# Mutational analysis of a minibinder against an actinomycete SRPBCC family protein

A surface that mixes arginines with prolines, glycines and aromatic rings poses a chemical problem: a binder must cover nonpolar atoms without stranding the charged groups beside them. The site examined here, on an SRPBCC family protein from Actinomycetes, spread such a mixture across helices, a strand and several loops.

Target sequence: MAVIRSRRSRQPAPPWAVFEDLGNPHRQSARPWLNLSDDEMAPEVIESDRPGRVVWSSLWRPWPNVRVEFDIAADGRGGTDLRWTLSADGAPPDATEARAIGSRVDHLVNANLRHTYGQ

Starting binder sequence: DDDDDDDDDDEGLVYTEQSLINLLNSHLDHIRAVPGLTLKDILDMMKAFRHQYRKYRKARRRRLRQQ

A model of the two together, with the target as the first chain:
């Protein structure tokens, strides 16, 4: 797997709560956050290891070999050090496309998900 | 005893009374949705909330100094 982009995101919720949200992306919620674009696909959870790891299938039809990997760790203060990693098995998207899909993950996780925790 | 060792990746975050209420509501939603929570899980939630309260307190002091 080749890494396209990886970013750390502090989340103000405990790891078990972040794991539940990432590991159950299709669950109906009073606080929806996974607001996919019309050209994006709902991810499948292809790996799940409570509470520290979730891996999603690609959200982008042109690049079915892309994965979104989540590593979930305690931050020592009750919250979560979340790292998401965008990776590809085989040929990755070109730089412009890689930047675009990386910005989408950033928006969904570092903005929308974090917003559900009051940020 | 309060610990104010904050990291620097909080840029752009908003620390208001409403943000604390929203975090609490998120906690309640998770408690209702997730079976089998342990005492440790609840204590982790309380610790996470306390940390955000400390952030709120710091931000509130900054706003009051600017008045």
């Amino acid at each position: 797997m080749a890494v396209i982009r990886s970013r750390r995101s502090r989340q103000p919720a405990p790891p078990w709560a972040v794991f539940e949200d990432l590991g159950n992306p299709h669950r109906q919620s009073a606080r929806p956050w996974l607001n996919l674009s019309d050209d994006e696909m709902a991810p499948e959870v292809i790996e799940s290891d409570r509470p520290g790891r979730v891996v999603w299938s690609s959200l982008w039809r042109p690049w079915p070999n892309v994965r979104v990997e989540f590593d979930i760790a305690a931050d020592g203060r009750g919250g979560t050090d979340l790292r998401w990693t965008l990776s590809a098995d085989g040929a990755p998207p070109d730089a412009t496309e890689a930047r675009a899909i990386g910005s989408r993950v950033d928006h969904l996780v570092n903005a929308n998900l974090r917003h559900t925790y009051g940020q | 005893d309060d610990d104010d060792d904050d990291d620097d990746d909080d840029e752009g975050l908003v620390y208001t009374e409403q943000s604390l209420i929203n975090l609490l509501n998120s906690h309640l939603d998770h408690i209702r949705a997730v079976p089998g929570l342990t005492l440790k899980d609840i204590l982790d939630m309380m610790k996470a909330f306390r940390h955000q309260y400390r952030k709120y307190r710091k931000a509130r002091r900054r706003r009051l100094r600017q008045q």

The 67-residue binder comprised an acidic N-terminal loop and two helices joined by a short loop. All structures and binding changes were computed by a predictive model, not measured. Each variant was made from, and compared with, the best design so far, termed the reference. Mutations always refer to the binder.

## p.Ser19Thr + p.Lys47Arg + p.His51Arg

The prediction flagged p.Ser19Thr + p.Lys47Arg + p.His51Arg as lower in affinity. Binder Thr19 settled against target Gly118, and binder Arg47 hydrogen-bonded to the backbone of target Gly76. However, binder Arg51 brought positive charge near target Arg10 and Arg77, and repulsion may have outweighed those additions.

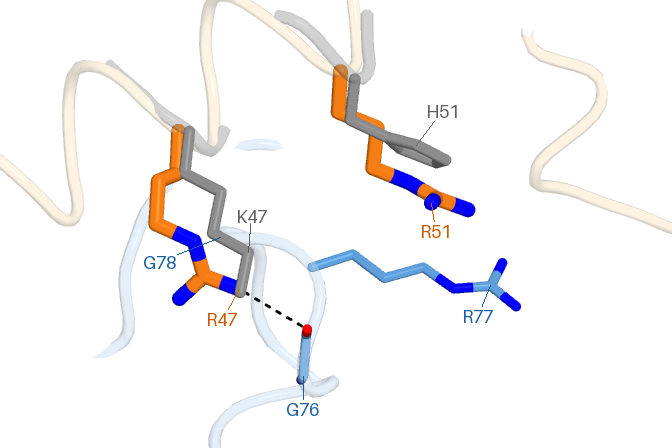
Mutations p.Lys47Arg and p.His51Arg, with old side chains in gray, new ones in orange, and target Gly76, Arg77 and Gly78 in blue. These views use one predicted model apiece and draw its polar contacts as dashes; the description keeps to bonds found in a majority of the models.

## p.Asn22Arg + p.Leu37Phe + p.Lys47Arg

In the p.Asn22Arg + p.Leu37Phe + p.Lys47Arg variant, the binder's predicted hold was weaker. Its Arg22 lay along target His115, Thr116 and Gly118, its Phe37 took over leucine's contact with target Trp16, and its Arg47 again bonded to target Gly76. These contacts did not explain the loss.

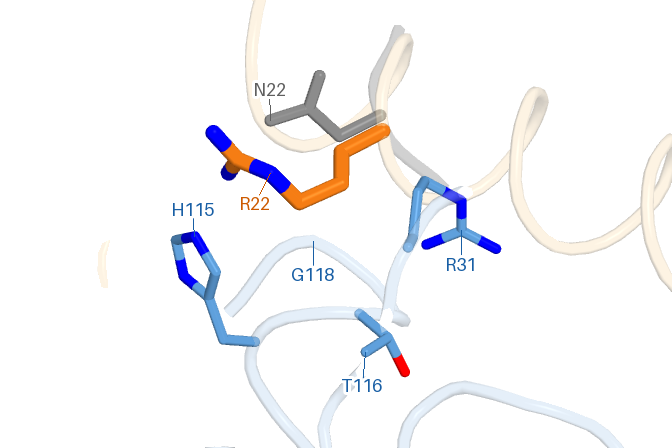
Mutation p.Asn22Arg beside target Arg31, His115, Thr116 and Gly118.

## p.Asp7Ser

Applying p.Asp7Ser yielded a binder predicted to be about equivalent to the reference, which was kept. Serine gave up the acidic loop's salt bridge to target Arg10, suggesting that this ion pair contributed little or was readily compensated.

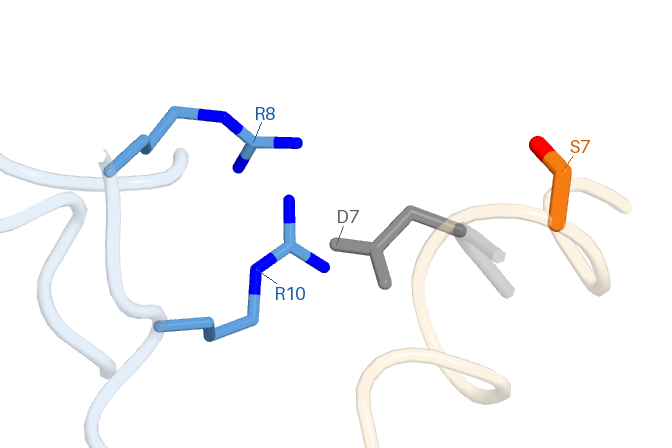
Mutation p.Asp7Ser with target Arg8 and Arg10.

## p.Asn22Val + p.Leu23Phe

Under p.Asn22Val + p.Leu23Phe, predicted affinity went up. In the binder's first helix, Val22 rested on target Gly118, which asparagine had only grazed. Binder Phe23 kept leucine's contact with target Tyr117 and also reached target Pro12 and Ala13. Broader nonpolar coverage probably helped, although neither mutation was tested alone. Both were carried forward.

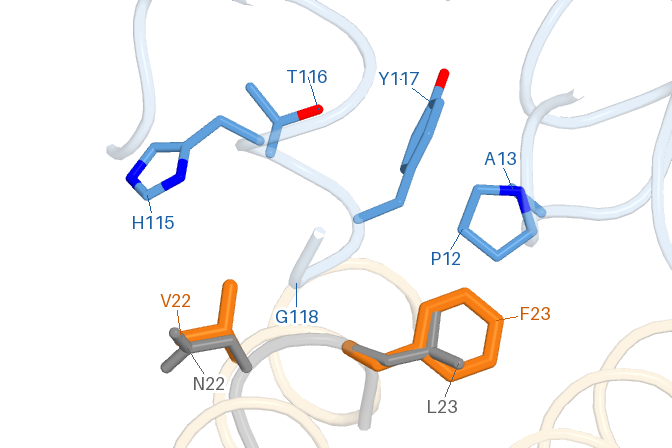
Mutations p.Asn22Val and p.Leu23Phe near target Pro12, Ala13, Tyr117 and Gly118.

## p.Asp8Trp

With p.Asp8Trp, computed affinity was diminished relative to the reference. The indole lay against target Arg10 and Arg114, where aspartate had made little contact, but binder Met45 lost target Trp16 and binder Asp44 lost target Pro14. Bulk in the loop may have unsettled the helices.

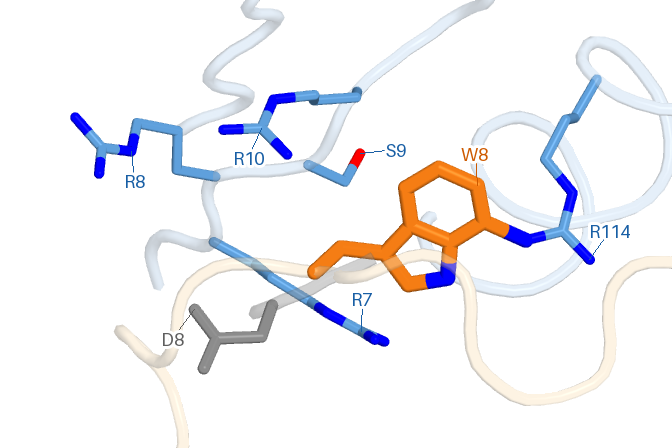
Mutation p.Asp8Trp beside target Arg7 to Arg10 and Arg114.

## p.Met45Tyr

The prediction marked p.Met45Tyr as higher in affinity. This second-helix position exchanged methionine's contact with target Trp16 for tyrosine's with target Pro14. Aromatic rings stack well on proline, which plausibly explained a gain made despite lost polar contacts with target Arg50 and Gln119. The variant became the reference.

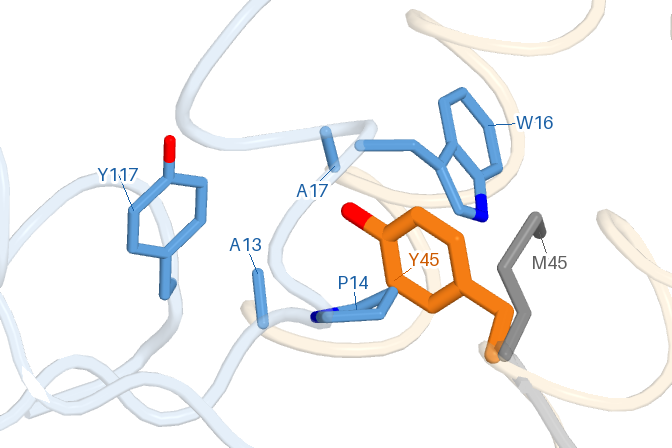
Mutation p.Met45Tyr among target Ala13, Pro14, Trp16 and Ala17.

## p.Asp8Glu + p.Leu13Tyr + p.His51Arg

In the p.Asp8Glu + p.Leu13Tyr + p.His51Arg variant, the modelled hold was far weaker. Binder Glu8 formed a salt bridge with target Arg114, while binder Tyr13 left leucine's partner, target Gln119, for target Arg10 and Pro12. Binder Arg51 found no lasting partner. The whole binder shifted, and no single mutation could be held responsible.

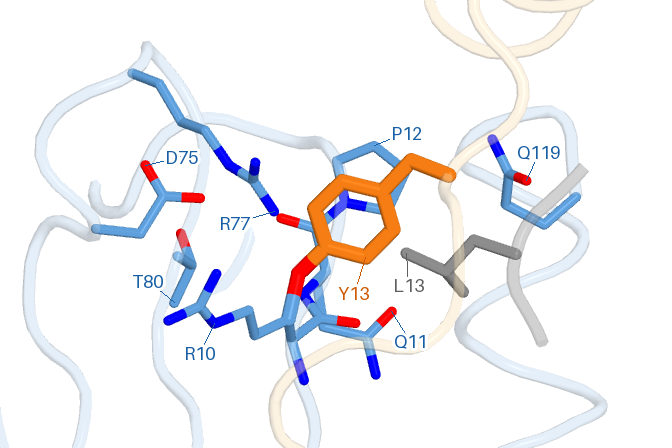
Mutation p.Leu13Tyr near target Arg10, Pro12 and Gln119, with the old binder laid onto the new pose.

## p.Asp29His + p.Tyr45Gln

Introducing p.Asp29His + p.Tyr45Gln yielded a far looser predicted binder that could not be placed reliably. The mutations removed both the carboxylate paired with target Arg31 and the ring covering target Pro14, and either loss could have mattered.

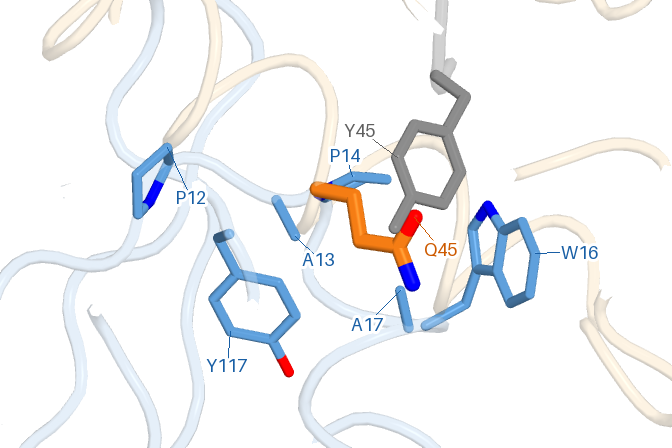
Mutation p.Tyr45Gln near target Pro14 and Trp16, with the variant laid onto the earlier pose.

## p.Asp9Ala + p.Leu37Phe + p.Ala48Tyr

Under p.Asp9Ala + p.Leu37Phe + p.Ala48Tyr, expected affinity fell sharply and the binding arrangement became uncertain. Binder Ala48 had sat just within reach of target Arg77 and Gly78, so tyrosine may have crowded that loop, although the other mutations could also have contributed.

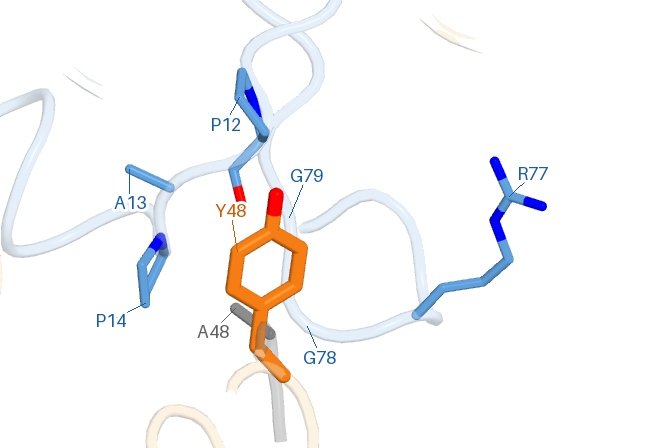
Mutation p.Ala48Tyr near target Pro14, Arg77, Gly78 and Gly79.

## p.Leu37Ile + p.Tyr45Leu + p.Lys47Ser

For p.Leu37Ile + p.Tyr45Leu + p.Lys47Ser, predicted affinity was greatly diminished. Binder Ile37 and Leu45 still met target Trp16 and Pro14, respectively, and binder Ser47 brushed target Arg77 and Gly78. The retained contacts left the decline unexplained, though leucine may have covered proline less well than a flat ring.

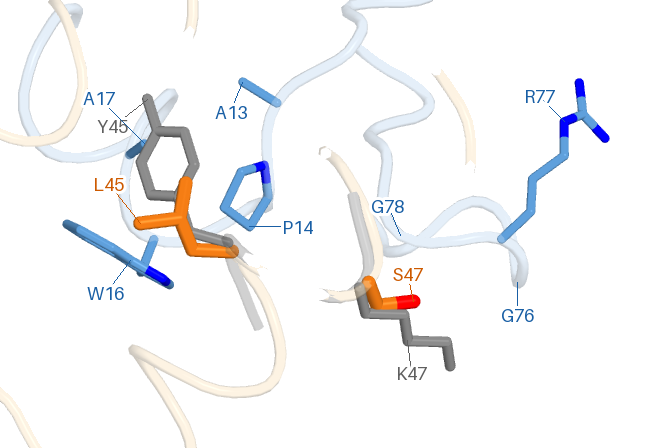
Mutations p.Tyr45Leu and p.Lys47Ser with target Pro14, Trp16, Arg77 and Gly78.

## p.His30Tyr + p.Ala33Glu + p.Tyr45Val

The prediction flagged p.His30Tyr + p.Ala33Glu + p.Tyr45Val as far lower in affinity. Binder Tyr30 hydrogen-bonded to target Asp21, and binder Glu33 paired with target Arg27. Binder Val45, however, touched target Trp16 instead of Pro14. The new polar contacts perhaps could not make up for the missing ring.

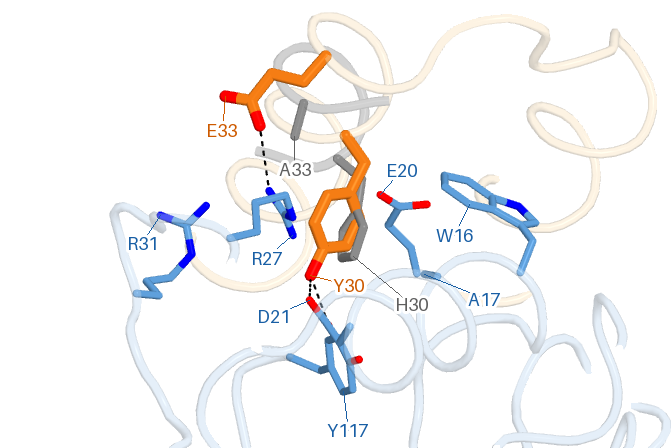
Mutations p.His30Tyr and p.Ala33Glu beside target Trp16, Ala17, Asp21 and Arg27.

## p.Asp41Gly

In the p.Asp41Gly variant, the computed hold was much weaker. Aspartate had only skimmed target Trp16, whereas glycine's backbone hydrogen-bonded to it, so the contacts offered no explanation. Glycine favors helices poorly and may have destabilized the binder's second helix.

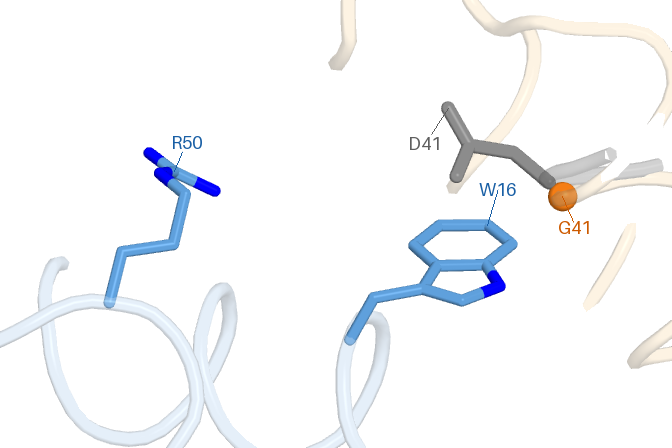
Mutation p.Asp41Gly with target Trp16 and Arg50.

## p.Asp8Glu + p.Leu13Tyr + p.His27Phe

Applying p.Asp8Glu + p.Leu13Tyr + p.His27Phe yielded a tighter predicted binder, which became the reference. Binder Tyr13 kept leucine's contact with target Gln119, added target Pro12 and Arg114, and hydrogen-bonded to the backbone of target Arg10. Binder Glu8 and Phe27 had no persistent target partners, making tyrosine's ring and hydroxyl a plausible but unproven source of the gain. The earlier variant containing Glu8 and Tyr13 had carried p.His51Arg instead of p.His27Phe, so one or both of those mutations separated the two outcomes.

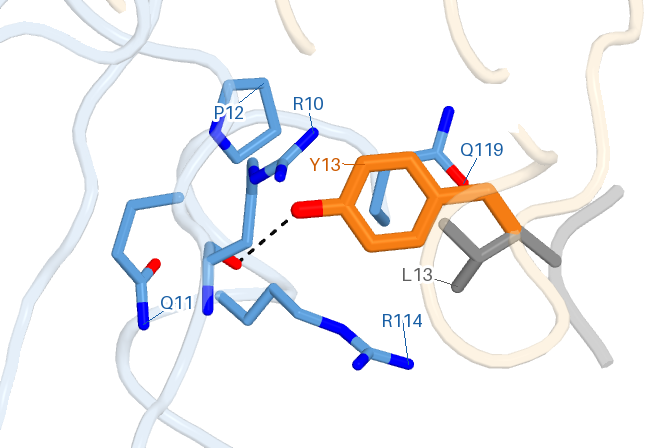
Mutation p.Leu13Tyr among target Arg10, Pro12, Arg114 and Gln119.

## p.Glu8Met + p.Asp44Asn + p.Tyr45Ala

Under p.Glu8Met + p.Asp44Asn + p.Tyr45Ala, modelled affinity went down. In the new reference, binder Tyr45 spanned target Pro14, Trp16 and Ala17, but alanine reached only the proline. Binder positions 8 and 44 made little or no contact before or after, so lost coverage seemed the likeliest cause.

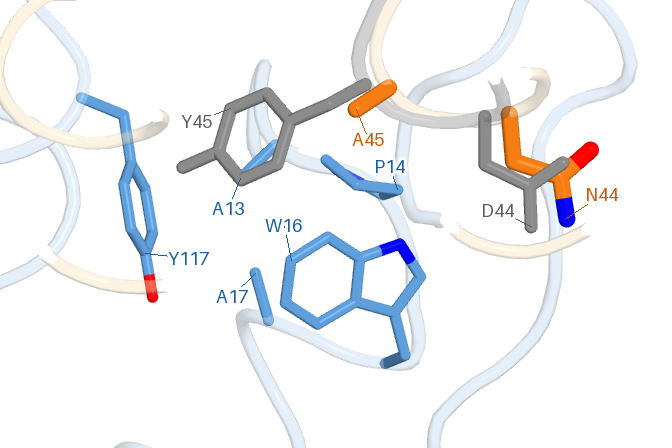
Mutations p.Asp44Asn and p.Tyr45Ala near target Pro14, Trp16 and Ala17.

## p.Asp41Met + p.Tyr45Phe

With p.Asp41Met + p.Tyr45Phe, predicted affinity was essentially retained, and the reference stood. Binder Phe45 covered target Pro14, Trp16 and Ala17 and added Ala13, while binder Met41 preserved the backbone hydrogen bond to target Trp16. Neither the tyrosine hydroxyl nor the aspartate charge appeared essential.

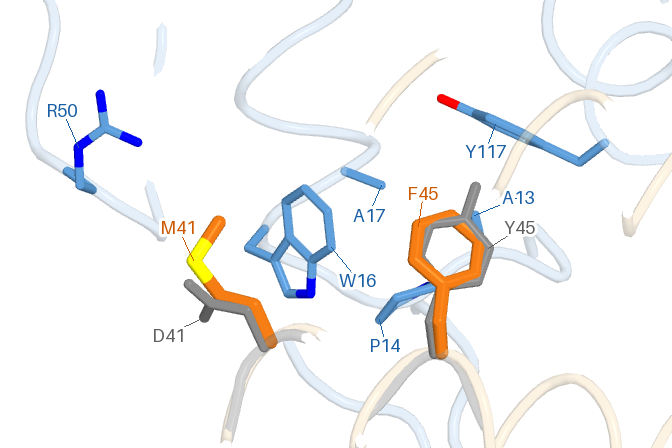
Mutations p.Asp41Met and p.Tyr45Phe with target Ala13, Pro14, Trp16, Ala17 and Arg50.

## p.Ser26Asp + p.Asp41Leu + p.Lys47Asp

The prediction marked p.Ser26Asp + p.Asp41Leu + p.Lys47Asp as far lower in affinity and gave no dependable placement. Binder Ser26 had hydrogen-bonded to target Arg31 while lying against target Tyr117. Partly burying a carboxylate there may have been costly, although the accompanying mutations also altered residues touching target Trp16 and Gly78.

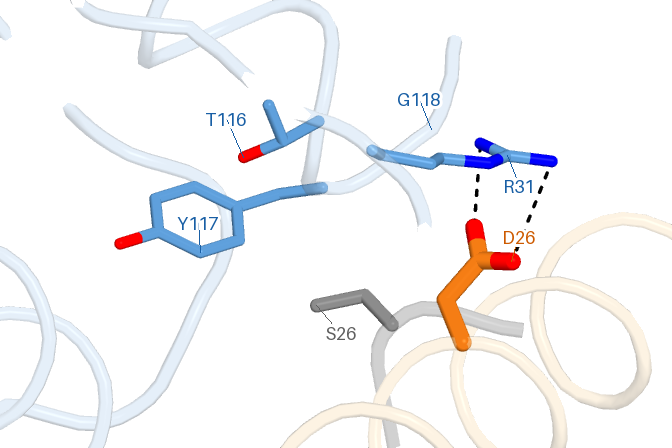
Mutation p.Ser26Asp beside target Arg31, Thr116, Tyr117 and Gly118.

## p.Asp10Pro + p.Asp29Ile

In the p.Asp10Pro + p.Asp29Ile variant, the predicted hold was about unchanged, and the reference was kept. Salt bridges to target Arg10, Arg77 and Arg31 gave way to packing of proline against target Arg10 and isoleucine against target Arg31. Ion pairs compete with hydration, which may explain why they were replaceable.

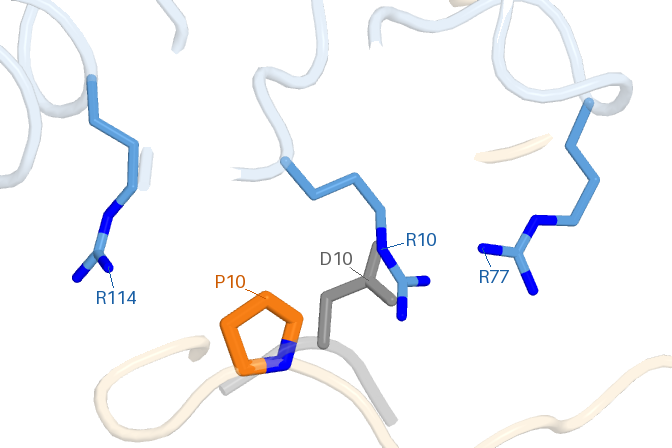
Mutation p.Asp10Pro with target Arg10, Arg77 and Arg114.

## p.Glu11Ala + p.Tyr45Leu

Introducing p.Glu11Ala + p.Tyr45Leu yielded a looser predicted binder. Binder position 11 only grazed target Arg114 in either form. Binder Leu45 kept target Pro14 and Trp16 but lost Ala17, whose backbone also lost its hydrogen bond from binder His30. An aliphatic side chain again seemed an incomplete substitute for the ring.

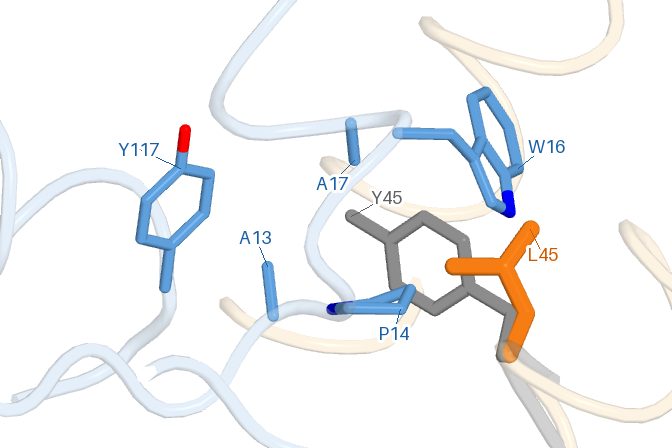
Mutation p.Tyr45Leu near target Pro14, Trp16 and Ala17.

## p.Asp7Glu + p.Ser26Glu + p.Gln52Phe

Under p.Asp7Glu + p.Ser26Glu + p.Gln52Phe, computed affinity dropped steeply, leaving the binder's position unresolved. An acid again replaced the serine beside target Tyr117, and phenylalanine could not reproduce glutamine's hydrogen bond to target Gln119. Neither effect could be separated from lengthening the acid that had paired with target Arg10 and Arg77.

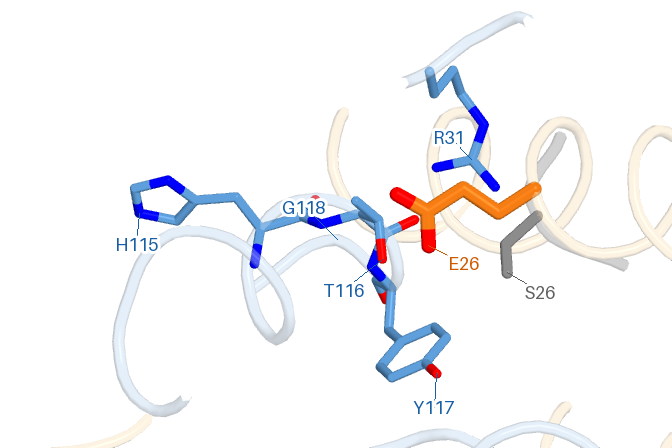
Mutation p.Ser26Glu near target Arg31 and Tyr117, with the variant laid onto the earlier pose.

## The resulting design and the target's preferences

The best design carried p.Asp8Glu + p.Leu13Tyr + p.Asn22Val + p.Leu23Phe + p.His27Phe + p.Met45Tyr. Its interface was confidently modelled, and its predicted binding was far better than that of the starting design.

Final binder sequence: DDDDDDDEDDEGYVYTEQSLIVFLNSFLDHIRAVPGLTLKDILDYMKAFRHQYRKYRKARRRRLRQQ

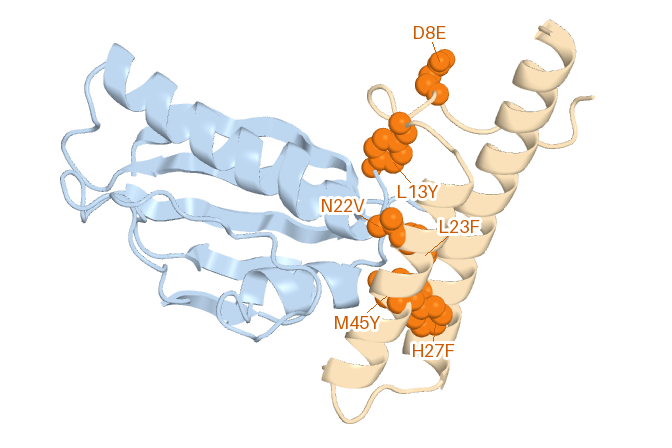
The final complex, with the target in pale blue, the binder in pale orange, and side chains differing from the start as orange spheres.

The predictions favored aromatic coverage of the target surface formed by Pro12, Pro14, Trp16, Ala17 and Tyr117. Evidence was strongest at binder position 45, where tyrosine alone improved on methionine, phenylalanine was tolerated, and every later variant lacking the ring fared worse, albeit alongside other mutations. Binder Val22, Phe23 and Tyr13 were favored within combinations, supplying a compact nonpolar group against target Gly118 and rings against target Pro12.

Around this core, the favored design kept binder Leu37 and the backbone of position 41 against target Trp16. Binder Ser26, His30 and Gln52 hydrogen-bonded to target Arg31, Asp21 and Gln119, respectively. Salt bridges from binder positions 7, 10 and 29 appeared replaceable.

The predictions disfavored glycine at binder position 41 and tryptophan at position 8. Less certainly, because these occurred only in combinations, they argued against acids at position 26, phenylalanine at 37, tyrosine at 48 and arginine at 47 or 51. Extra peripheral contacts were no guarantee of better predicted binding, particularly when aromatic coverage was sacrificed.